What a Mixed Greasy and Positively Charged Surface Asks of a Binder

The target is a nucleotidyl transferase AbiEii/AbiGii toxin family protein from Bradyrhizobium, and the site on it poses a double problem. Nonpolar side chains (Met11, Leu31, Ala33, Met34, Val37, Phe38, Leu41) sit among positively charged ones (Arg14, Lys27, Arg30, Arg40, Arg100). A binder has to cover the first group without leaving the second unpaired. Structures and outcomes here are all computed; nothing has been measured in the laboratory.

Target sequence: MRFKSEQHFRMADRLSCQSINELNPKKRERLEAMARVFRRLAVNAYMATDADMKRREWSKFNVDTTLIGLIDPPSPWDSLEEWQAYAAELDEMPPSKLVRPLLERAEETIVRKKLGLL

The binder is a 73-residue minibinder that meets this surface with its helices 2, 3 and 4.

Starting design: QSLLEYAEEQGILKYPLAKEQVELFEELIEEQKELAKTDPKKAAKNIEEFEDAFLAFVEYAKTDEFAEFAAEN

Backbone model:
Amino acid sequence: MRFKSEQHFRMADRLSCQSINELNPKKRERLEAMARVFRRLAVNAYMATDADMKRREWSKFNVDTTLIGLIDPPSPWDSLEEWQAYAAELDEMPPSKLVRPLLERAEETIVRKKLGLL
Amino acid sequence: QSLLEYAEEQGILKYPLAKEQVELFEELIEEQKELAKTDPKKAAKNIEEFEDAFLAFVEYAKTDEFAEFAAEN
Repeated sequence: MRFKSEQHFRMADRLSCQSINELNPKKRERLEAMARVFRRLAVNAYMATDADMKRREWSKFNVDTTLIGLIDPPSPWDSLEEWQAYAAELDEMPPSKLVRPLLERAEETIVRKKLGLL
Repeated sequence: QSLLEYAEEQGILKYPLAKEQVELFEELIEEQKELAKTDPKKAAKNIEEFEDAFLAFVEYAKTDEFAEFAAEN
């Protein structure tokens, strides 16, 4: 649901904002971990409404590897199409623990733009 | 019923990461007691939002995606 996806992004932003101001490093880490959870929830909720969005099997990314060639991400202000092209370039790379967070960030940015939140 | 009691009933506390996150929700809600002294309407709204977020987390914690995440962390 689009509404649920927006709610989850709002909670993630709230937790991230609180983590920036948190002085206790253990609590800050917990807040950041929870914010990541809500960003994944937001993407998953949106994917339930958009059959064209690519679904990835994240278990394939739990491998160590040496990356060949770095790809710079677009800026937050770059277009939806530029972020989609970036994600497609990442999909051409071998799955790994280094590629996974880049793809997750790209997914989250793409969904935020599709919802009009960026 | 406490958030930990509910989470235990839902079967997610087998993951240490899930327990940590449920405890974080309890801490976030407890922090609203101080805000309630000066802005009780905002504190009530915050508690409702954290409780809704907790329920969403519980359902996510039942998924294979979370099990993979918890096993790595």

Each mutant below is compared with the parent, meaning the best design so far. A mutant predicted to bind better becomes the next parent; otherwise the parent stays. Try guessing before reading each answer.

Leu28, on binder helix 2, makes only slight contact with target Leu15, Gln18 and Leu31. What happens to predicted binding if we go with Leu28 to Ile? It gets weaker, and the parent stays. The model finds no placement it trusts for this mutant, so there are no new contacts to read. Leucine and isoleucine are alike in size and polarity, and the old contacts don't explain the loss.

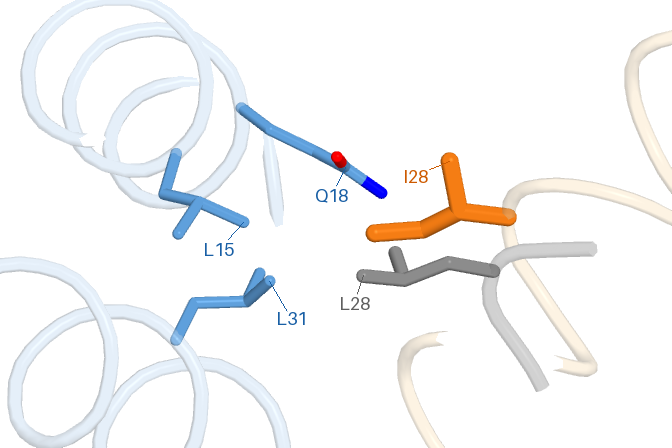
Close-up of Leu28 to Ile, with the old side chain in gray, the new one in orange and target residues Leu15, Gln18 and Leu31 in blue. In every panel, a dashed line is a polar contact in that particular model; the discussion ignores those that don't recur across predictions.

The next mutant pairs Leu28 to Phe with Phe50 to Val. Phe50, on helix 3, packs against target Met11 and Arg14. For binding to the target, is this double mutant predicted to be an upgrade or a downgrade? A large downgrade, so the parent is kept. Again the pose is not reliable. Valine offers less surface than phenylalanine, which may matter, but the two substitutions came together and neither can be blamed alone.

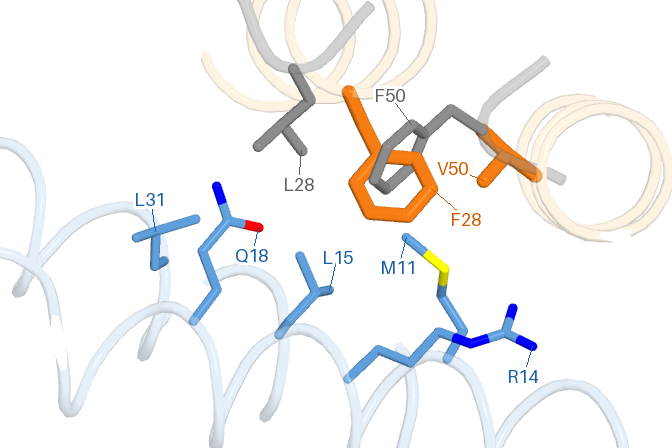
Close-up of Leu28 to Phe and Phe50 to Val, with target residues Met11, Arg14, Leu15, Gln18 and Leu31.

Asn46, on helix 3, hydrogen-bonds to target Arg14 and packs against it. If it isn't too much trouble, could you say whether Asn46 to Asp is likely to hurt the interaction? Probably not: predicted binding stays about the same, and the parent is unchanged. Asp46 replaces the hydrogen bond with a salt bridge to Arg14, but the binder's own Lys42 now lies close to that arginine. Repulsion between those like charges may offset the gain.

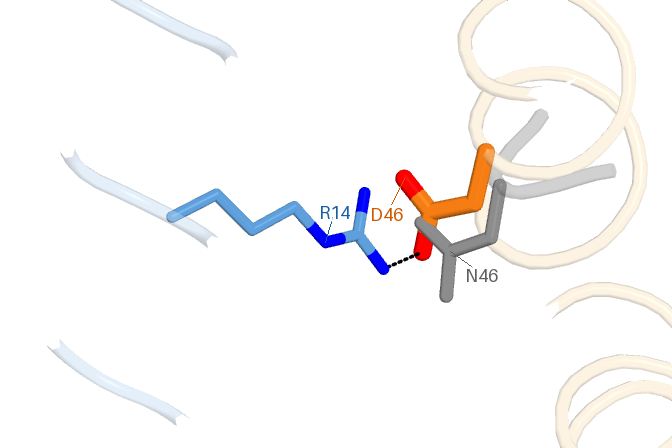
Close-up of Asn46 to Asp beside target Arg14.

Glu20, on helix 2, lies at the edge of the site and just grazes target Arg30. Does Glu20 to Tyr give better predicted affinity than the parent has? No, poorer affinity, and the parent remains. Tyr20 does pack against Arg30, more closely than the glutamate did. A likely reason for the loss is that a negative charge near a positive one has been given up.

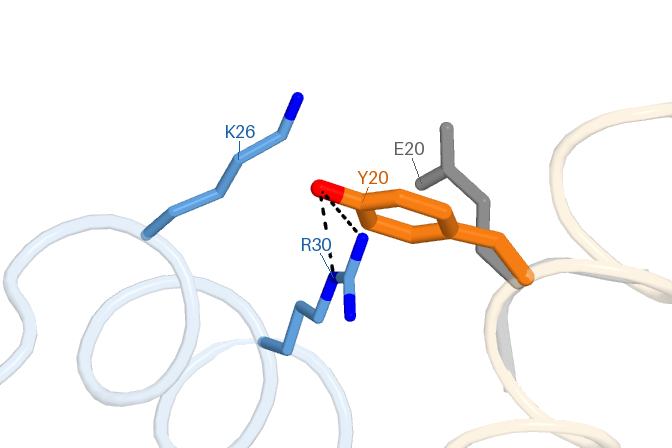
Close-up of Glu20 to Tyr, with target residues Lys26 and Arg30.

Tyr15 sits in a binder loop and has no steady contact with the target. Does the Tyr15 to Pro mutant still hold onto the target as well as before? Yes, and better, according to the prediction, so it becomes the new parent. Pro15 touches nothing on the target either, so the contacts don't explain the gain. Proline stiffens a chain, and a steadier loop is one possible reason.

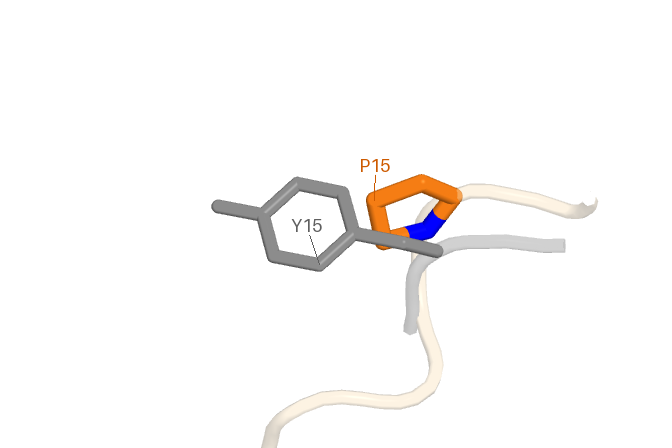
Close-up of Tyr15 to Pro, where no target residue is close enough to be drawn.

Back on helix 3, Phe50 still packs against Met11 and Arg14. What happens to binding if we go with Phe50 to Gln? It is predicted to get much weaker, and the parent stays. No trustworthy pose emerges. Glutamine is polar and lacks the aromatic ring, so it is probably a poor partner for Met11.

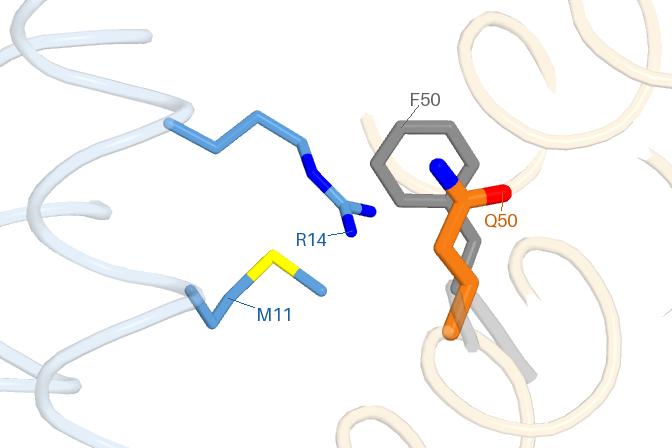
Close-up of Phe50 to Gln, with target residues Met11 and Arg14.

Two helix 2 residues change together: Glu23 to Asp, where the glutamate only brushes Arg30, and Leu28 to Ala, where the leucine lightly touches Leu15, Gln18 and Leu31. Is this mutant an upgrade or a downgrade for binding? A large downgrade, by prediction, and the parent is kept. The model cannot place the mutant with confidence. Alanine removes much of leucine's nonpolar bulk, a possible cause, though the pair doesn't separate the two effects.

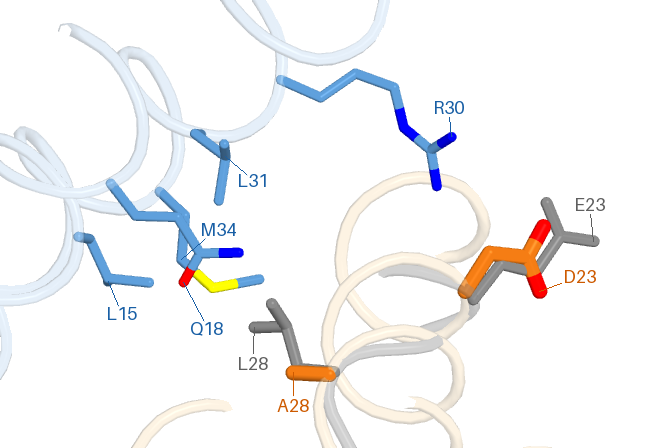
Close-up of Glu23 to Asp and Leu28 to Ala, with the mutant laid onto the earlier design's pose, near target residues Leu15, Gln18, Arg30, Leu31 and Met34.

Now Phe50 to Glu, which puts a negative charge where the phenylalanine packs against Met11 and Arg14. Could you say, if it's no bother, whether this is likely to hurt the interaction? Yes, predicted binding is weaker, and the parent stays. Glu50 does form a salt bridge with Arg14 and packs against it, but contact with Met11 is gone, as is Asn46's hydrogen bond to Arg14. The new charge pair probably doesn't repay the lost nonpolar contact.

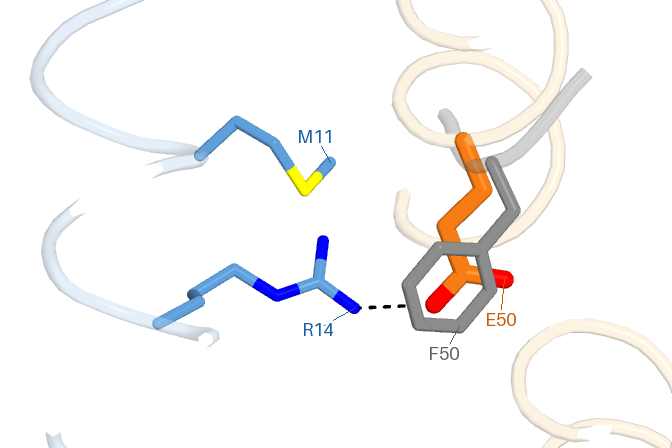
Close-up of Phe50 to Glu, with target residues Met11 and Arg14.

Leu28, with its light touch on Leu15, Gln18 and Leu31, is replaced by a polar residue of similar length. Does Leu28 to Gln give better predicted affinity than the parent? No, much poorer affinity, so the parent remains. There is no dependable pose to inspect. Loss of nonpolar character may contribute, but such slight contacts don't account for so large a drop.

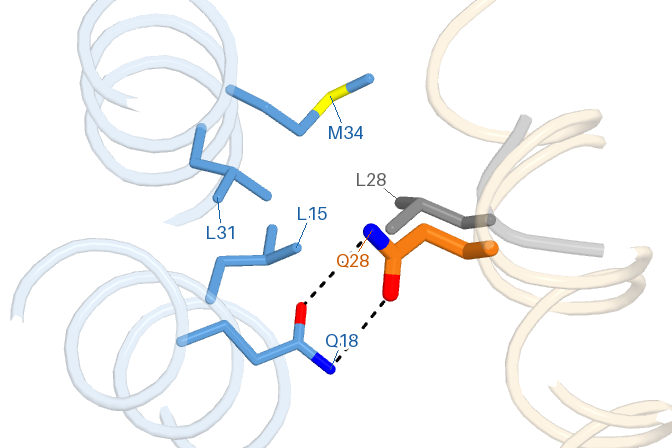
Close-up of Leu28 to Gln, with target residues Leu15, Gln18, Leu31 and Met34.

This mutant combines Ala53 to Asp on helix 3 with Glu68 to Gln on helix 4. Ala53 packs against Met11 and Phe38; the Glu68 side chain hydrogen-bonds to the backbone of Ser59 and packs there. Does the mutant hold on as well as before? No, it is predicted to hold on less well, and the parent stays. Asp53 gains hydrogen bonds to Gln7 and His8, and Gln68 gains them to Asn62 and Arg100. Meanwhile Leu24 loses Arg30 and Leu31, and Phe25 loses Met34. The new polar contacts may not make up for that lost packing; which substitution is responsible remains open.

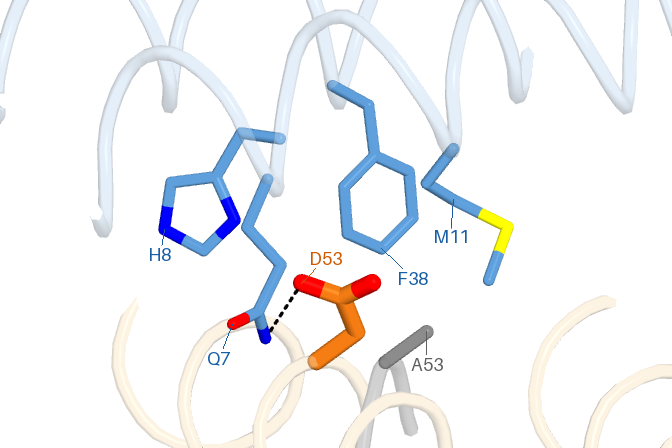
Close-up of Ala53 to Asp, with target residues Gln7, His8, Met11 and Phe38.

On helix 2, Gln21 packs against Met34, and Leu24 packs against Arg30, Leu31 and Met34. What happens to binding if we go with Gln21 to Val and Leu24 to Met together? It is predicted to get weaker, so the parent is kept. Both new residues keep the contacts of the old ones. What disappears is Glu31's salt bridge with Lys27, a possible reason, though neither substitution can be singled out.

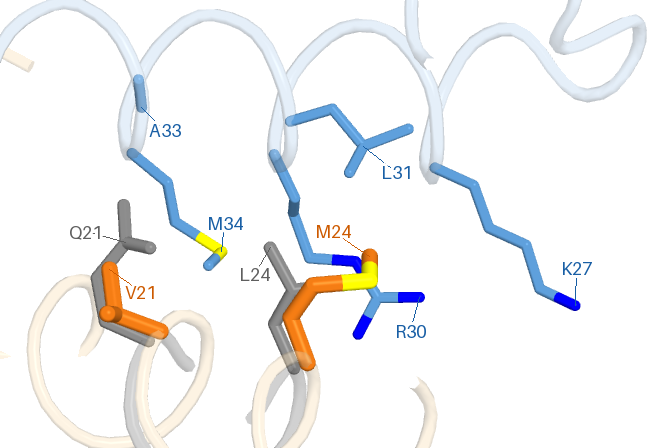
Close-up of Gln21 to Val and Leu24 to Met, with target residues Lys27, Arg30, Leu31, Ala33 and Met34.

Next come Leu28 to Ala and Phe57 to Val. Leu28 makes its usual slight contacts, while Phe57, on helix 3, packs against Val37. Upgrade or downgrade for binding? A large downgrade, the prediction says, and the parent stays. The pose is too uncertain to read. Both substitutions shrink a nonpolar side chain, which may be the trouble, but their effects are not separated.

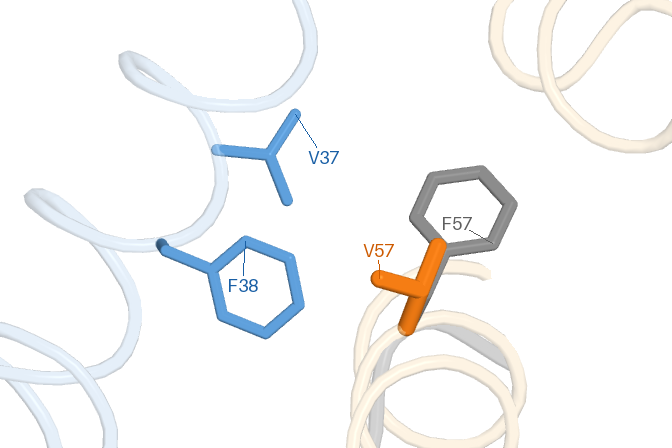
Close-up of Phe57 to Val, with target residues Val37 and Phe38.

Glu23 to Asp appears again, now with Glu72 to Met. Glu23 grazes Arg30; Glu72, on helix 4, forms a salt bridge with Arg100. Would you mind saying whether this pair is likely to hurt the interaction? Probably not: predicted binding is about the same, and the parent is unchanged. Asp23 still grazes Arg30, while Met72 only lightly touches Asn62 and Arg100. The Arg100 salt bridge perhaps contributes little here.

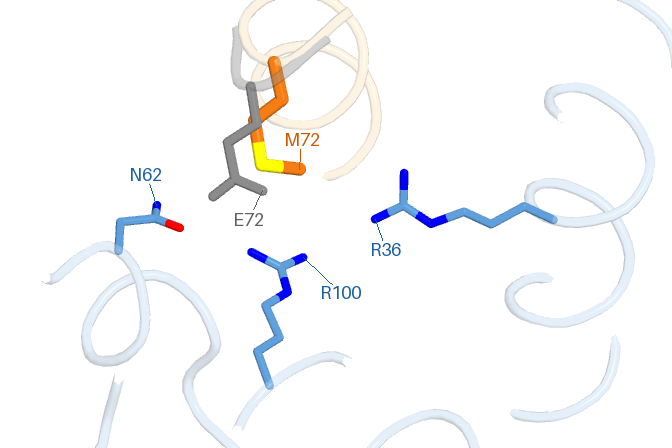
Close-up of Glu72 to Met, with target residues Arg36, Asn62 and Arg100.

Two neighbors on helix 3 change: Glu49 to Asp, where the glutamate has a salt bridge with Arg14, and Phe50 to Tyr, where the phenylalanine packs against Met11 and Arg14. Does this mutant have better predicted affinity than the parent? Yes, better affinity, and it becomes the new parent. Asp49 keeps the salt bridge. Tyr50 keeps both packing contacts and adds a hydrogen bond to Gln18. Retaining the aromatic ring while adding a polar group is a plausible reason, though the two substitutions share the credit.

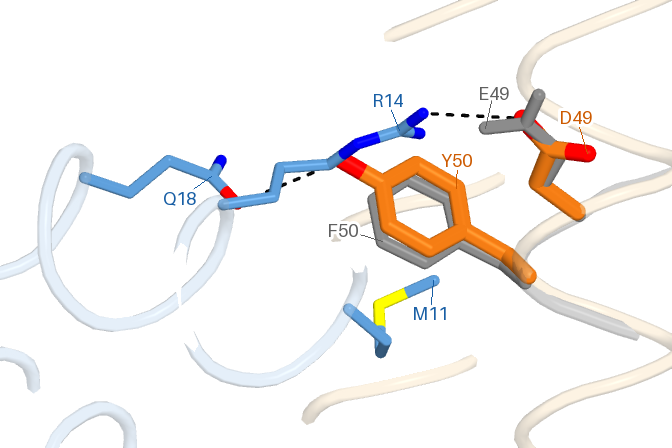
Close-up of Glu49 to Asp and Phe50 to Tyr, with target residues Met11, Arg14 and Gln18.

Gln21, on helix 2, packs against Met34. Does the Gln21 to Phe mutant still hold onto the target as well as before? Yes, and far better, by prediction; it is the new parent. Phe21 packs against Ala33, Met34 and Val37, and nearby Glu20 gains a salt bridge with Arg30, although Glu27 loses its own. A large aromatic side chain probably suits this nonpolar patch better than a polar one.

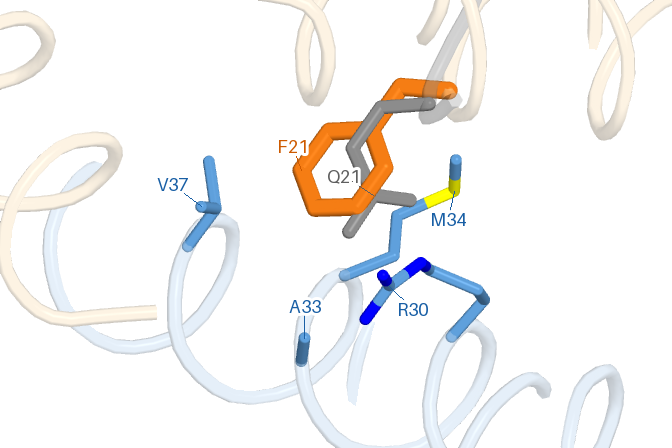
Close-up of Gln21 to Phe, with target residues Arg30, Ala33, Met34 and Val37.

Ala53, on helix 3, packs against Met11 and Phe38. What happens to binding if we go with Ala53 to Leu? It is predicted to get much weaker, and the parent stays. Leu53 keeps both contacts and adds Gln7, so the contact pattern alone doesn't explain the loss. The larger side chain may crowd a tight spot: Leu17 loses Arg30, and Leu24 and Glu27 lose Lys27.

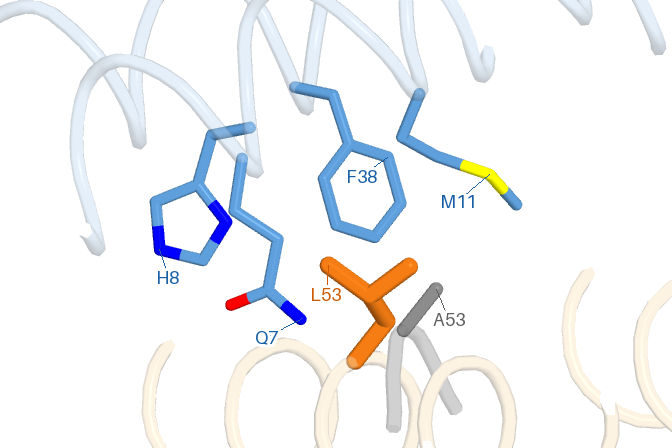
Close-up of Ala53 to Leu, with target residues Gln7, His8, Met11 and Phe38.

Glu31, on helix 2, hydrogen-bonds to Gln18 and forms a salt bridge with Lys27. Is Glu31 to Asp an upgrade or a downgrade for binding? Neither; it is predicted to be a sideways move, and the parent is kept. Asp31 has no steady contact with the target, probably because its side chain is shorter. Those two polar contacts therefore seem to add little.

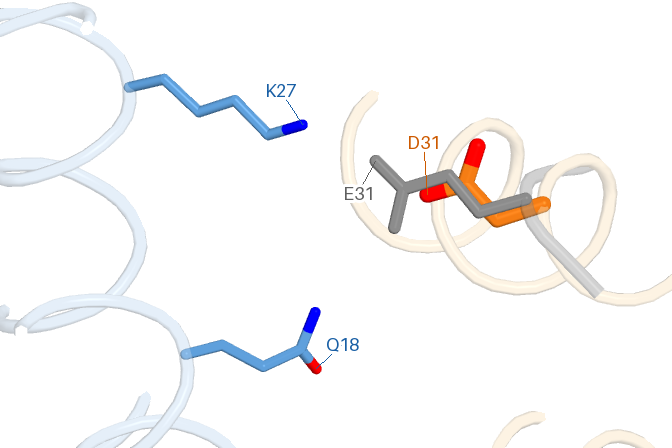
Close-up of Glu31 to Asp, with target residues Gln18 and Lys27.

The best design overall is thus the last parent, carrying Tyr15 to Pro, Gln21 to Phe, Glu49 to Asp and Phe50 to Tyr. It is predicted to bind far better than the starting design.

Final design: QSLLEYAEEQGILKPPLAKEFVELFEELIEEQKELAKTDPKKAAKNIEDYEDAFLAFVEYAKTDEFAEFAAEN

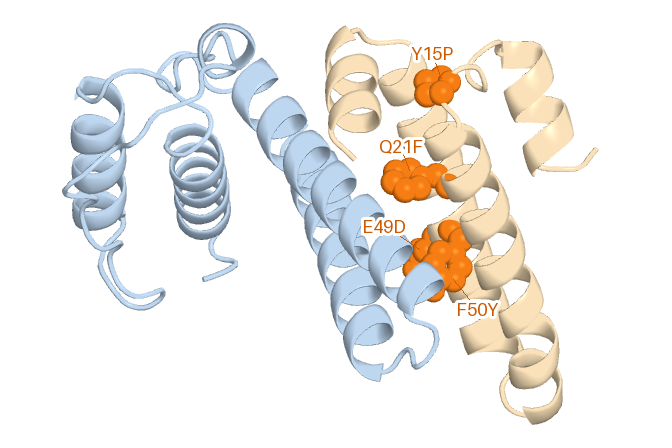
The whole final complex, with the target in pale blue, the binder in pale orange and the side chains that differ from the start as orange spheres.

So what does this target want from a binder? The predictions favor a large aromatic at position 21, over Ala33, Met34 and Val37; this is the clearest single gain. Position 50 favors an aromatic ring against Met11 and Arg14: glutamine and glutamate both do worse there, and tyrosine does well, though only tested alongside Asp49. Position 53 favors a small residue, since leucine costs much; aspartate also fares poorly, but in a pair. Leucine is best kept at position 28, where every replacement tried does worse, for reasons its contacts don't reveal. Near the target's arginines, negative charge helps in places: Glu20 is better than tyrosine, and an acid at position 49 can pair with Arg14. Yet charge is no substitute for nonpolar cover, as Glu50 suggests, and the polar contacts of Glu31 and Glu72 look expendable. Avoid trading nonpolar packing for polar contacts at the center, and avoid adding bulk where the fit is already close.